Client: The target is a bacterial DUF4258 domain-containing protein: MPLREIQRLVNHGRYRYSQKVEDFIMDGYFDEDDLEHCILSAQRIYKRERDELGYAIHGMKYVILGRDTHGRPFYTVGKMLRSQHGRLYFFITAHQASRP

The starting nanobody, numbered sequentially along its chain, is: QWQLVESGGGLVQAGGSLRLSCTASGFTFGSNSNGWYRQTAGNEREWVAFINKKGVTFYADSVKGRFTISRDNAKNTVYLQMNSLKPEDTAVYYCATKLRELFGRIIYWGQGTPVTVSS

Predicted starting complex, target first:
Amino acid sequence: MPLREIQRLVNHGRYRYSQKVEDFIMDGYFDEDDLEHCILSAQRIYKRERDELGYAIHGMKYVILGRDTHGRPFYTVGKMLRSQHGRLYFFITAHQASRP
Amino acid sequence: QWQLVESGGGLVQAGGSLRLSCTASGFTFGSNSNGWYRQTAGNEREWVAFINKKGVTFYADSVKGRFTISRDNAKNTVYLQMNSLKPEDTAVYYCATKLRELFGRIIYWGQGTPVTVSS
Repeated sequence: MPLREIQRLVNHGRYRYSQKVEDFIMDGYFDEDDLEHCILSAQRIYKRERDELGYAIHGMKYVILGRDTHGRPFYTVGKMLRSQHGRLYFFITAHQASRP
Repeated sequence: QWQLVESGGGLVQAGGSLRLSCTASGFTFGSNSNGWYRQTAGNEREWVAFINKKGVTFYADSVKGRFTISRDNAKNTVYLQMNSLKPEDTAVYYCATKLRELFGRIIYWGQGTPVTVSS
């Protein structure tokens, strides 16, 4: 199951994130612990989308809903990539989830 | 030359308590996320407790209410107070610090301190 593998990668620090995510972290909107907690607290993948760039393992991007380190709703979008040191999770974007 | 040095592990009866310590030398804990993982034989290391750079603490569900993480920046030390210990808490406990790297973080590990909880 992709969720268990994504959680394993993140739990072991096997992740990187986009410049967009880096900018949000540097501006203080959230930090890496919030990214990790979102993944580790998730019970399922919310949505799967095809990766139009074609680099993702399984060809998929994953929308994962979880909680930040303060228990607030949080979402991430990411994909698995192959690197020279094995698989890596790549966070494309992340935000505290707004209510509908 | 920097190091993470764990101490405080050992043998304890179920229901007992232990306090683990992790002291950093050669770098400062206070600007990083610091915490503890544990590992049982044949399994991957699992996350236990962390305190982030802002001082926010969080715990794995299996230890909530029993374990408390704290940090003393003056002593450059992170503590894990483990109460109401159960045989399933038996593991090697690793101190970890998460350092910022370009577009991510890297985890530095201690050598580990064994904890055995006898029934």

Consultant: All structures and binding changes here are computed predictions, not experimental observations.

Client: The first trial is Arg100→Asn + Arg105→Leu, in the binder's CDR3. Arg100 hydrogen-bonds to target Tyr17 and forms salt bridges with Glu22 and Glu32, while Arg105 pairs with target Asp33 and Glu36. Good idea or bad idea for binding?

Consultant: Bad idea; predicted binding drops sharply. No reliable pose emerges. Removing two positive charges facing an acidic surface is a plausible cause, though neither mutation can be singled out.

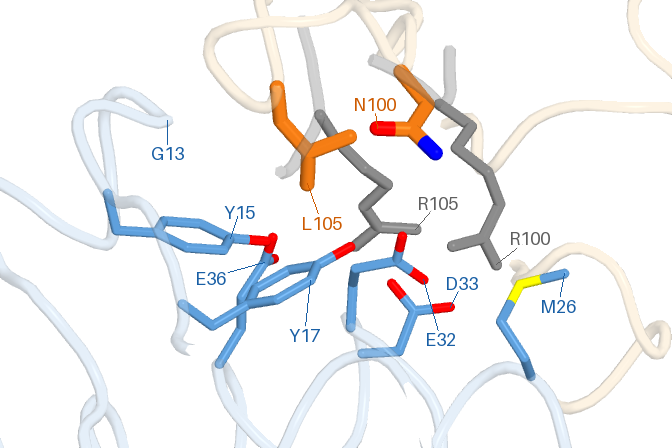
Arg100→Asn + Arg105→Leu near target Tyr17, Glu32, Asp33 and Glu36, with old side chains gray, new ones orange and target residues blue. Only one of the repeated predictions is pictured each time, with dashes for its possible hydrogen bonds; the description keeps to bonds found in a majority of the models.

Client: Predict the effect of Phe103→His + Arg105→Lys on complex formation. Binder Phe103 shares a backbone hydrogen bond with target Tyr17 and lies against Tyr17, Ser18, Gln19 and Glu22; binder Arg105 bridges to target Asp33 and Glu36.

Consultant: Complex formation is predicted to be strongly disfavored, with no dependable pose to inspect. Lysine keeps the charge, so charge loss seems an unlikely explanation.

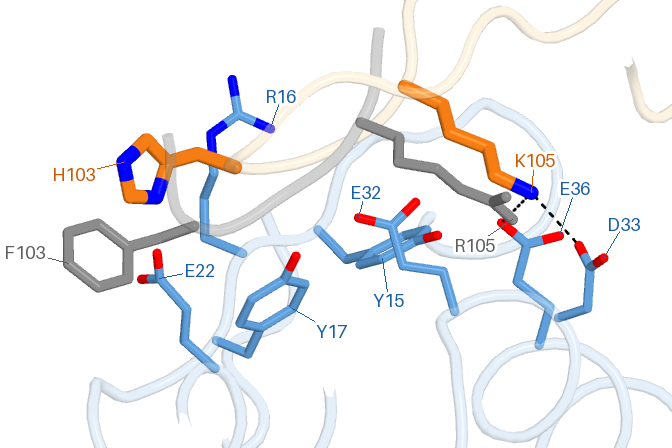
Phe103→His + Arg105→Lys near target Tyr17, Glu22, Asp33 and Glu36.

Client: In CDR2, Asn52 only grazes target Asp31, Asp33 and Thr69. Does Asn52→His compromise recognition?

Consultant: Yes, predicted recognition suffers. The variant cannot be placed confidently, and asparagine's faint contacts don't explain the loss.

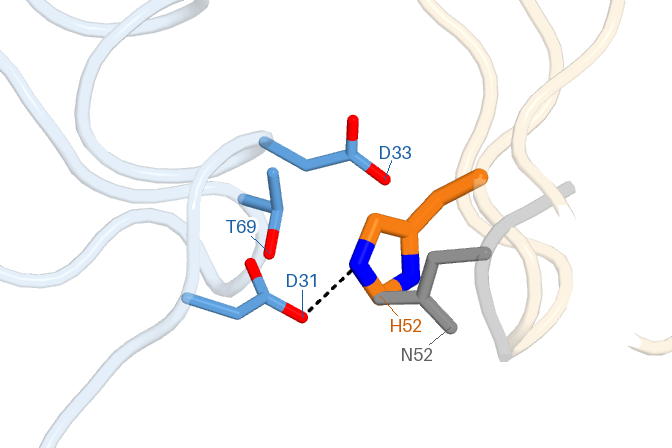
Asn52→His beside target Asp31, Asp33 and Thr69.

Client: Asn52→Phe + Phe103→Tyr changes that same lightly touching asparagine and the ring lying against target Gln19 and Glu22. Does it outperform the starting design?

Consultant: Yes, it is predicted to bind better and becomes the reference, the design to build on. Binder Phe52 rests against target Asp33, His37 and Thr69. Binder Tyr103 keeps the backbone bond to target Tyr17 and adds a hydrogen bond to Gln19. Fuller packing and the new hydroxyl may both contribute.

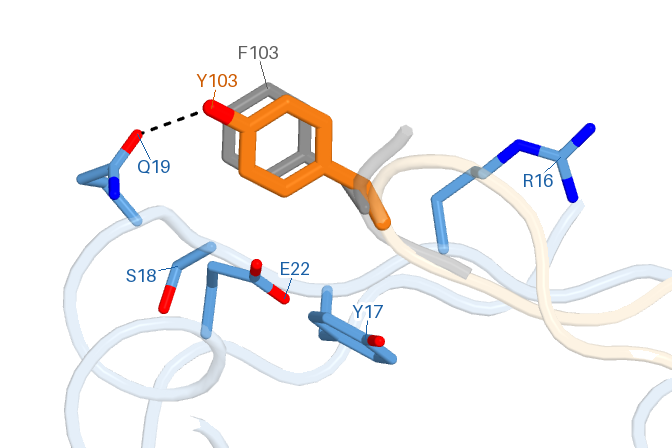
Phe103→Tyr beside target Tyr17, Gln19 and Glu22.

Client: Up, down or flat: how does Arg105→Val affect binding? The arginine touches target Glu32 and pairs with Asp33 and Glu36.

Consultant: Up, by prediction, so valine is carried forward. It nestles against target Gly13, Tyr15 and Glu32, while binder Lys53 gains salt bridges to target Glu32 and Asp33. A compact nonpolar side chain probably fits here while letting the lysine serve the nearby acids.

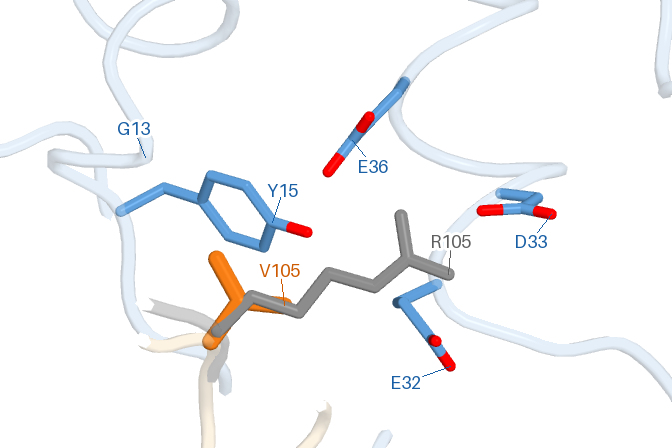
Arg105→Val among target Gly13, Tyr15, Glu32, Asp33 and Glu36.

Client: Arg100→Tyr + Tyr103→His: good idea or bad? The arginine engages target Tyr17, Glu22, Ile25 and Glu32; the tyrosine bonds to target Tyr17 and Gln19.

Consultant: Bad idea; modelled binding falls steeply. Binder Tyr100 touches target Glu32 and hydrogen-bonds to Asp33, while binder His103 makes a backbone bond to target Arg16. Salt bridges vanish at binder positions 53, 100 and 101, suggesting a widely disturbed charge network.

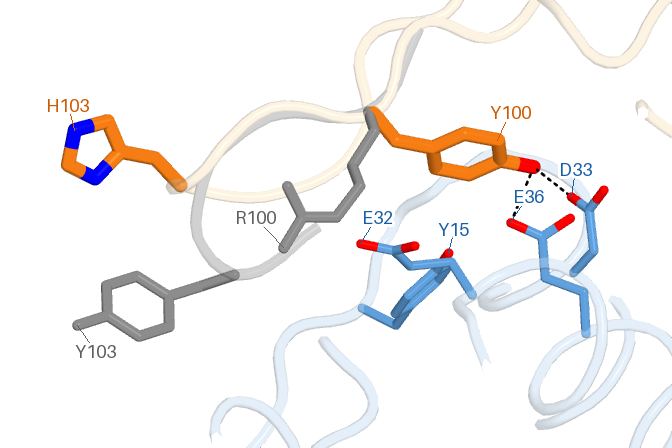
Arg100→Tyr + Tyr103→His near target Tyr15, Glu32, Asp33 and Glu36, with the old binder overlaid on the new pose.

Client: What is predicted for complex formation with Phe58→Lys + Gly104→Asp? Phe58 in CDR2 leans on target Leu40 and Ser41, and the backbone of Gly104 in CDR3 bonds to target Tyr17.

Consultant: It is predicted to be heavily disfavored, and no trustworthy pose results. A charge beside nonpolar leucine could be costly, as could a side chain where glycine had none.

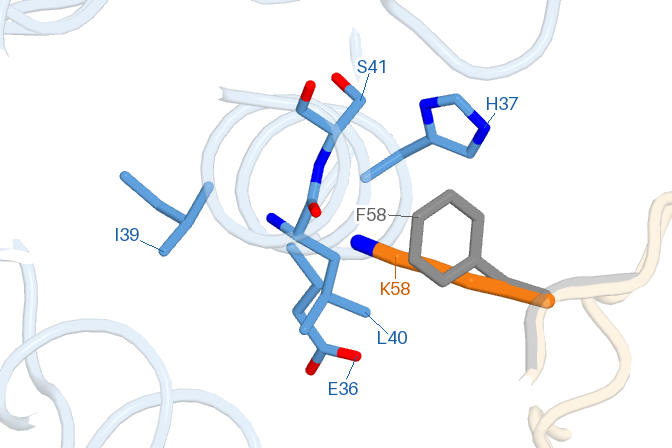
Phe58→Lys near target His37, Leu40 and Ser41, with the variant overlaid on the reference pose.

Client: Does Arg100→Ile + Tyr103→Leu compromise recognition? The old residues supply salt bridges to target Glu22 and Glu32 and hydrogen bonds to Tyr17 and Gln19.

Consultant: Yes, recognition is expected to weaken. Binder Ile100 touches only target Glu32. Binder Leu103 retains the backbone bond to target Tyr17 but loses Gln19. The likely cost is that neither hydrocarbon side chain can replace those polar interactions.

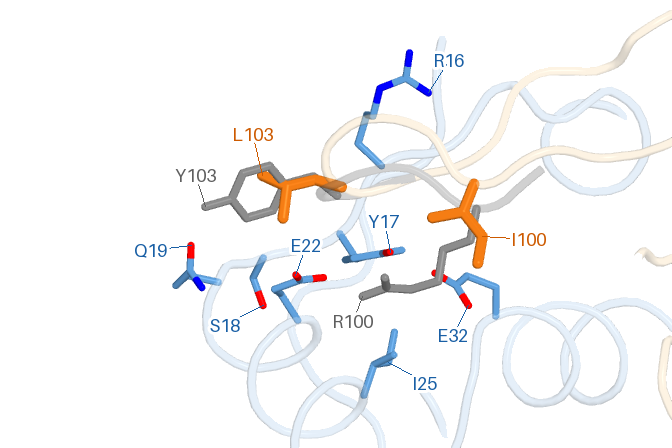
Arg100→Ile + Tyr103→Leu near target Tyr17, Gln19, Glu22 and Glu32.

Client: Ser33 in CDR1 hydrogen-bonds to target Asp33, and Lys53 in CDR2 pairs with target Asp31, Glu32 and Asp33. Does Ser33→Gly + Lys53→Arg outperform the reference?

Consultant: No, it is predicted to underperform. Glycine hardly reaches target Asp33. Arginine keeps a backbone bond to that residue but forms a salt bridge only with target Asp31. With charge conserved, side-chain geometry or the missing serine hydroxyl may be responsible.

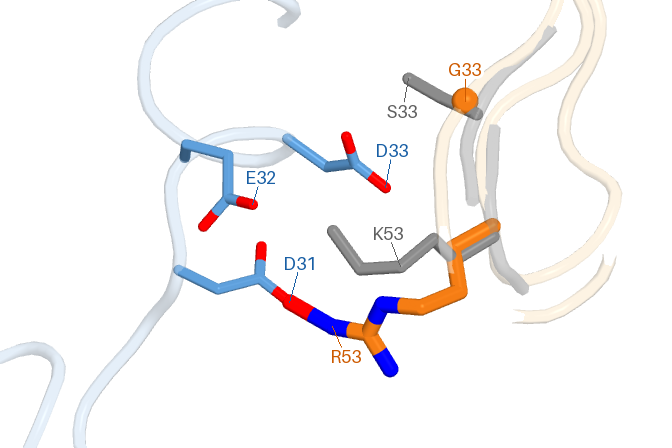
Ser33→Gly + Lys53→Arg beside target Asp31, Glu32 and Asp33.

Client: Up, down or flat for Phe58→Arg + Leu102→Ile? The phenylalanine covers target Leu40 and Ser41, and the CDR3 leucine touches target Glu22.

Consultant: Down, in the prediction. Binder Arg58 lies along target His37 and Leu40, bonding to the latter's backbone, while binder Ile102 merely brushes target Arg16. Binder Phe50 also loses its packing and Arg100 its hydrogen bond, which may outweigh the new contacts.

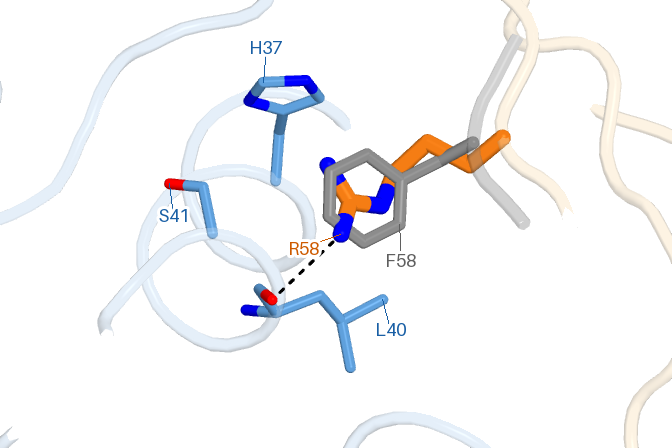
Phe58→Arg beside target His37, Leu40 and Ser41.

Client: Is Gly104→Leu alone a good or bad idea? This is the glycine whose backbone bonds to target Tyr17.

Consultant: Bad idea; computed binding is much weaker. That bond disappears, leucine scarcely meets target Arg16, and binder Lys53 and Glu101 each lose a salt bridge. The loop probably needs glycine's small size or backbone freedom to settle against the target strand.

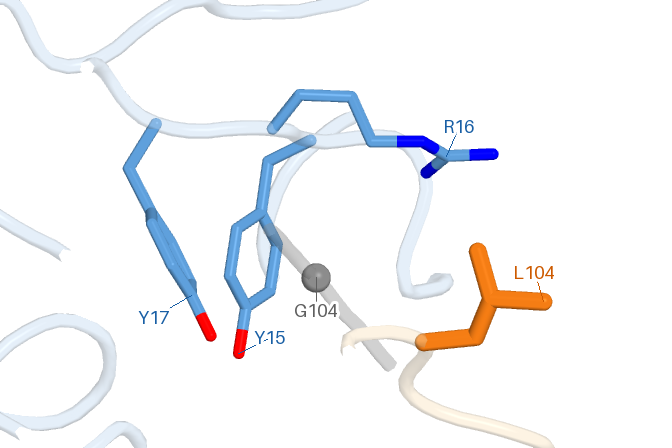
Gly104→Leu beside target Tyr15, Arg16 and Tyr17.

Client: Predict how Phe29→Ala + Phe58→Leu affects complex formation. Phe29 in CDR1 has no lasting target contact, and binder Phe58 sits on target Leu40 and Ser41.

Consultant: Complex formation is predicted to be strongly favored, and both mutations enter the reference. Binder Leu58 fits against target His37 and Leu40, and binder Phe52 now reaches target Glu36, although binder Glu101 loses its salt bridge to target Arg16. Leucine may suit this helix better, and the alanine, still without steady contact, might act indirectly. The contacts don't fully explain so large a gain.

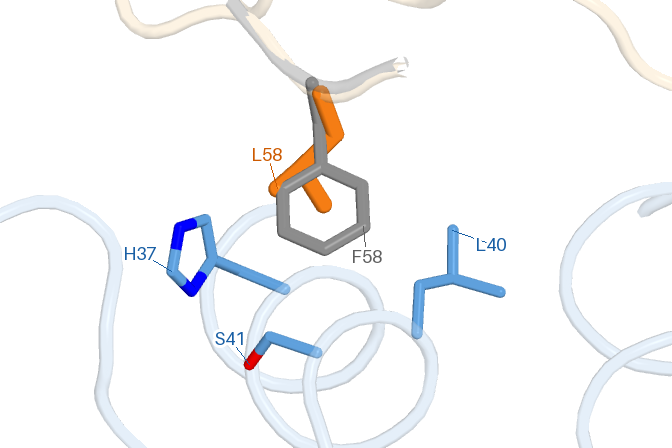
Phe58→Leu beside target His37, Leu40 and Ser41.

Client: Binder Gly104 still bonds to target Tyr17. Does Gly104→Glu compromise recognition?

Consultant: Yes, modelled recognition declines. Glutamate gains a salt bridge to target Arg16, but both binder positions 103 and 104 lose their backbone bonds to target Tyr17. One charge pair apparently cannot repay a disturbed backbone fit.

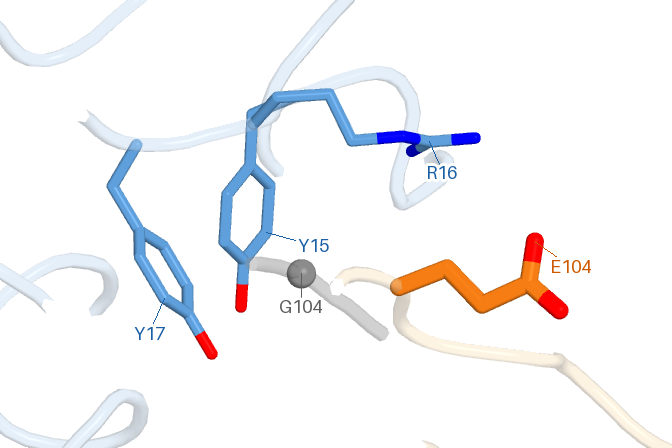
Gly104→Glu beside target Tyr15, Arg16 and Tyr17.

Client: Does Arg100→Tyr by itself outperform the reference? The arginine bridges target Glu22 and Glu32, bonds to Tyr17 and touches Ile25.

Consultant: No, it is predicted to underperform by a wide margin. Tyrosine lies against target Glu32, Asp33 and Glu36 and hydrogen-bonds to the last two, while binder Phe52 and Lys53 lose contacts there. This isolates position 100, where arginine's charge and reach seem to matter more than extra hydrogen bonds.

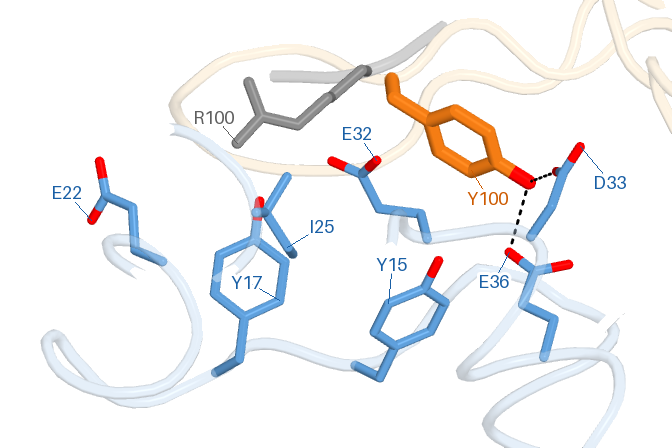
Arg100→Tyr among target Tyr17, Glu22, Glu32, Asp33 and Glu36.

Client: Up, down or flat for Leu58→Tyr + Arg100→Gln? The leucine contacts target His37 and Leu40, and the arginine spans target Glu22 and Glu32.

Consultant: Far down, as computed. Binder Tyr58 touches target Leu40 and Ser41 and bonds to the Leu40 backbone. Binder Gln100 keeps only packing against target Glu32. The lost salt bridges are a likely cause, though the bulkier ring may contribute.

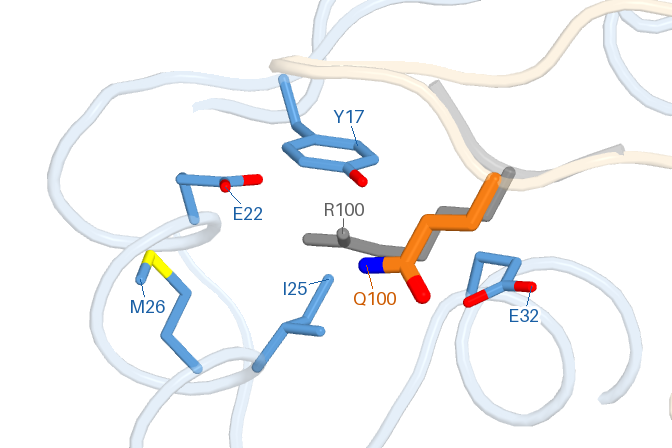
Arg100→Gln near target Tyr17, Glu22, Ile25 and Glu32.

Client: Lys54 in CDR2 rests against target His70. Lys54→Leu: good idea or bad?

Consultant: Neither, really. Predicted binding holds about steady, and the reference stays. Leucine touches target Thr69 and His70. The lysine had no salt bridge, which may be why its charge is dispensable.

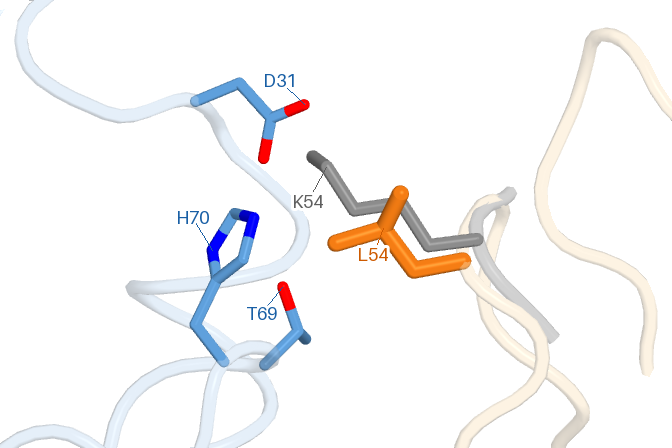
Lys54→Leu beside target Asp31, Thr69 and His70.

Client: How should Phe52→Asn + Ile107→Leu affect complex formation? The ring contacts target Asp33, Glu36, His37 and Thr69, and the CDR3 isoleucine touches target His12 and Gly13.

Consultant: It is predicted to be strongly disfavored. Asparagine retains only target Asp33 and leucine only target His12, while binder Lys53 loses its backbone bond to target Asp33. Thinner packing at both sites is a plausible reason, but their shares are unknown.

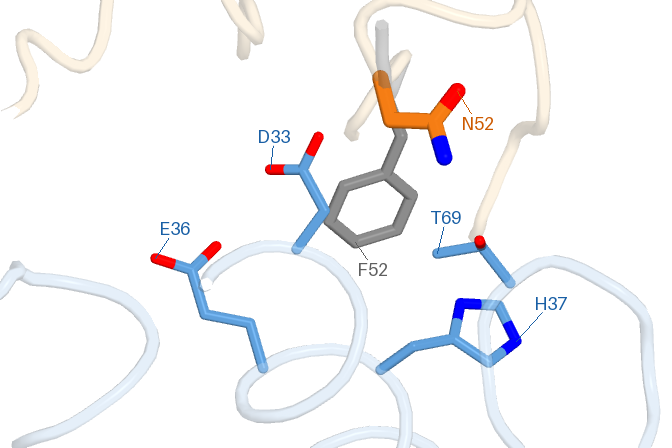
Phe52→Asn among target Asp33, Glu36, His37 and Thr69.

Client: Does Phe50→Leu + Tyr103→Arg compromise recognition? Phe50 in CDR2 touches target Asn11 and Leu40; the tyrosine bonds to target Tyr17 and Gln19 and lies against Glu22.

Consultant: No, predicted recognition is essentially unaffected, and the reference stands. Leucine only skims target Leu40, but arginine preserves both of tyrosine's hydrogen bonds and its packing. New contacts from binder Tyr37 and Lys98 to target Asn11 may offset those lost at binder positions 50, 102 and 104.

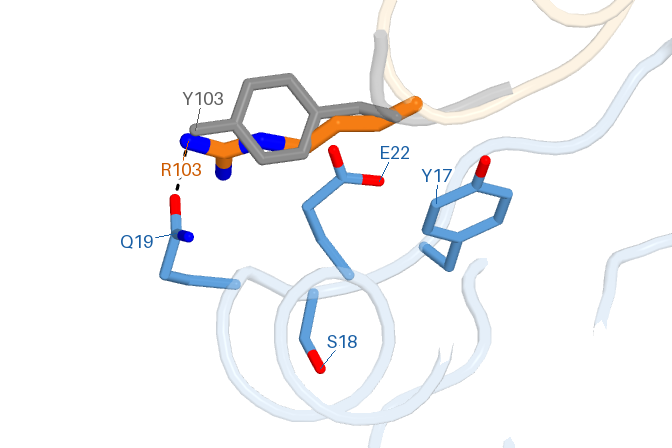
Tyr103→Arg beside target Tyr17, Ser18, Gln19 and Glu22.

Client: Which design comes out best overall?

Consultant: The one carrying Phe29→Ala + Asn52→Phe + Phe58→Leu + Phe103→Tyr + Arg105→Val. It has a confidently modelled interface and is predicted to bind far better than the start: QWQLVESGGGLVQAGGSLRLSCTASGFTAGSNSNGWYRQTAGNEREWVAFIFKKGVTLYADSVKGRFTISRDNAKNTVYLQMNSLKPEDTAVYYCATKLRELYGVIIYWGQGTPVTVSS

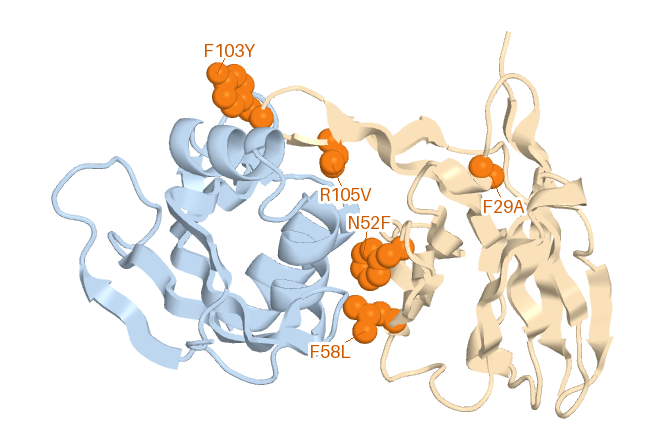
The final complex, with the target pale blue, the binder pale orange and side chains that differ from the start as orange spheres.

Client: What does this target want from a binder?

Consultant: The predictions favor well-placed positive charges facing its acidic surface: binder Arg100 at target Glu22 and Glu32, binder Lys53 at target Asp31, Glu32 and Asp33, and binder Lys98, never varied, at target Glu36. Placement seems to count more than total charge, since binder position 105 does better with valine than arginine.

They also favor nonpolar packing along the target helix bearing His37 and Leu40, supplied by binder Phe52 and Leu58, though each arrives with a second mutation. Beside target Tyr17, they favor glycine at binder position 104 and, at 103, a long side chain that can both pack and hydrogen-bond to target Gln19, such as tyrosine or perhaps arginine. Binder position 54 accepts lysine or leucine.

They argue most directly against replacing binder Arg100, adding a side chain at 104 or putting histidine at 52. With less certainty, because those mutations come in pairs, they also disfavor histidine at 103 and positive charge at 58.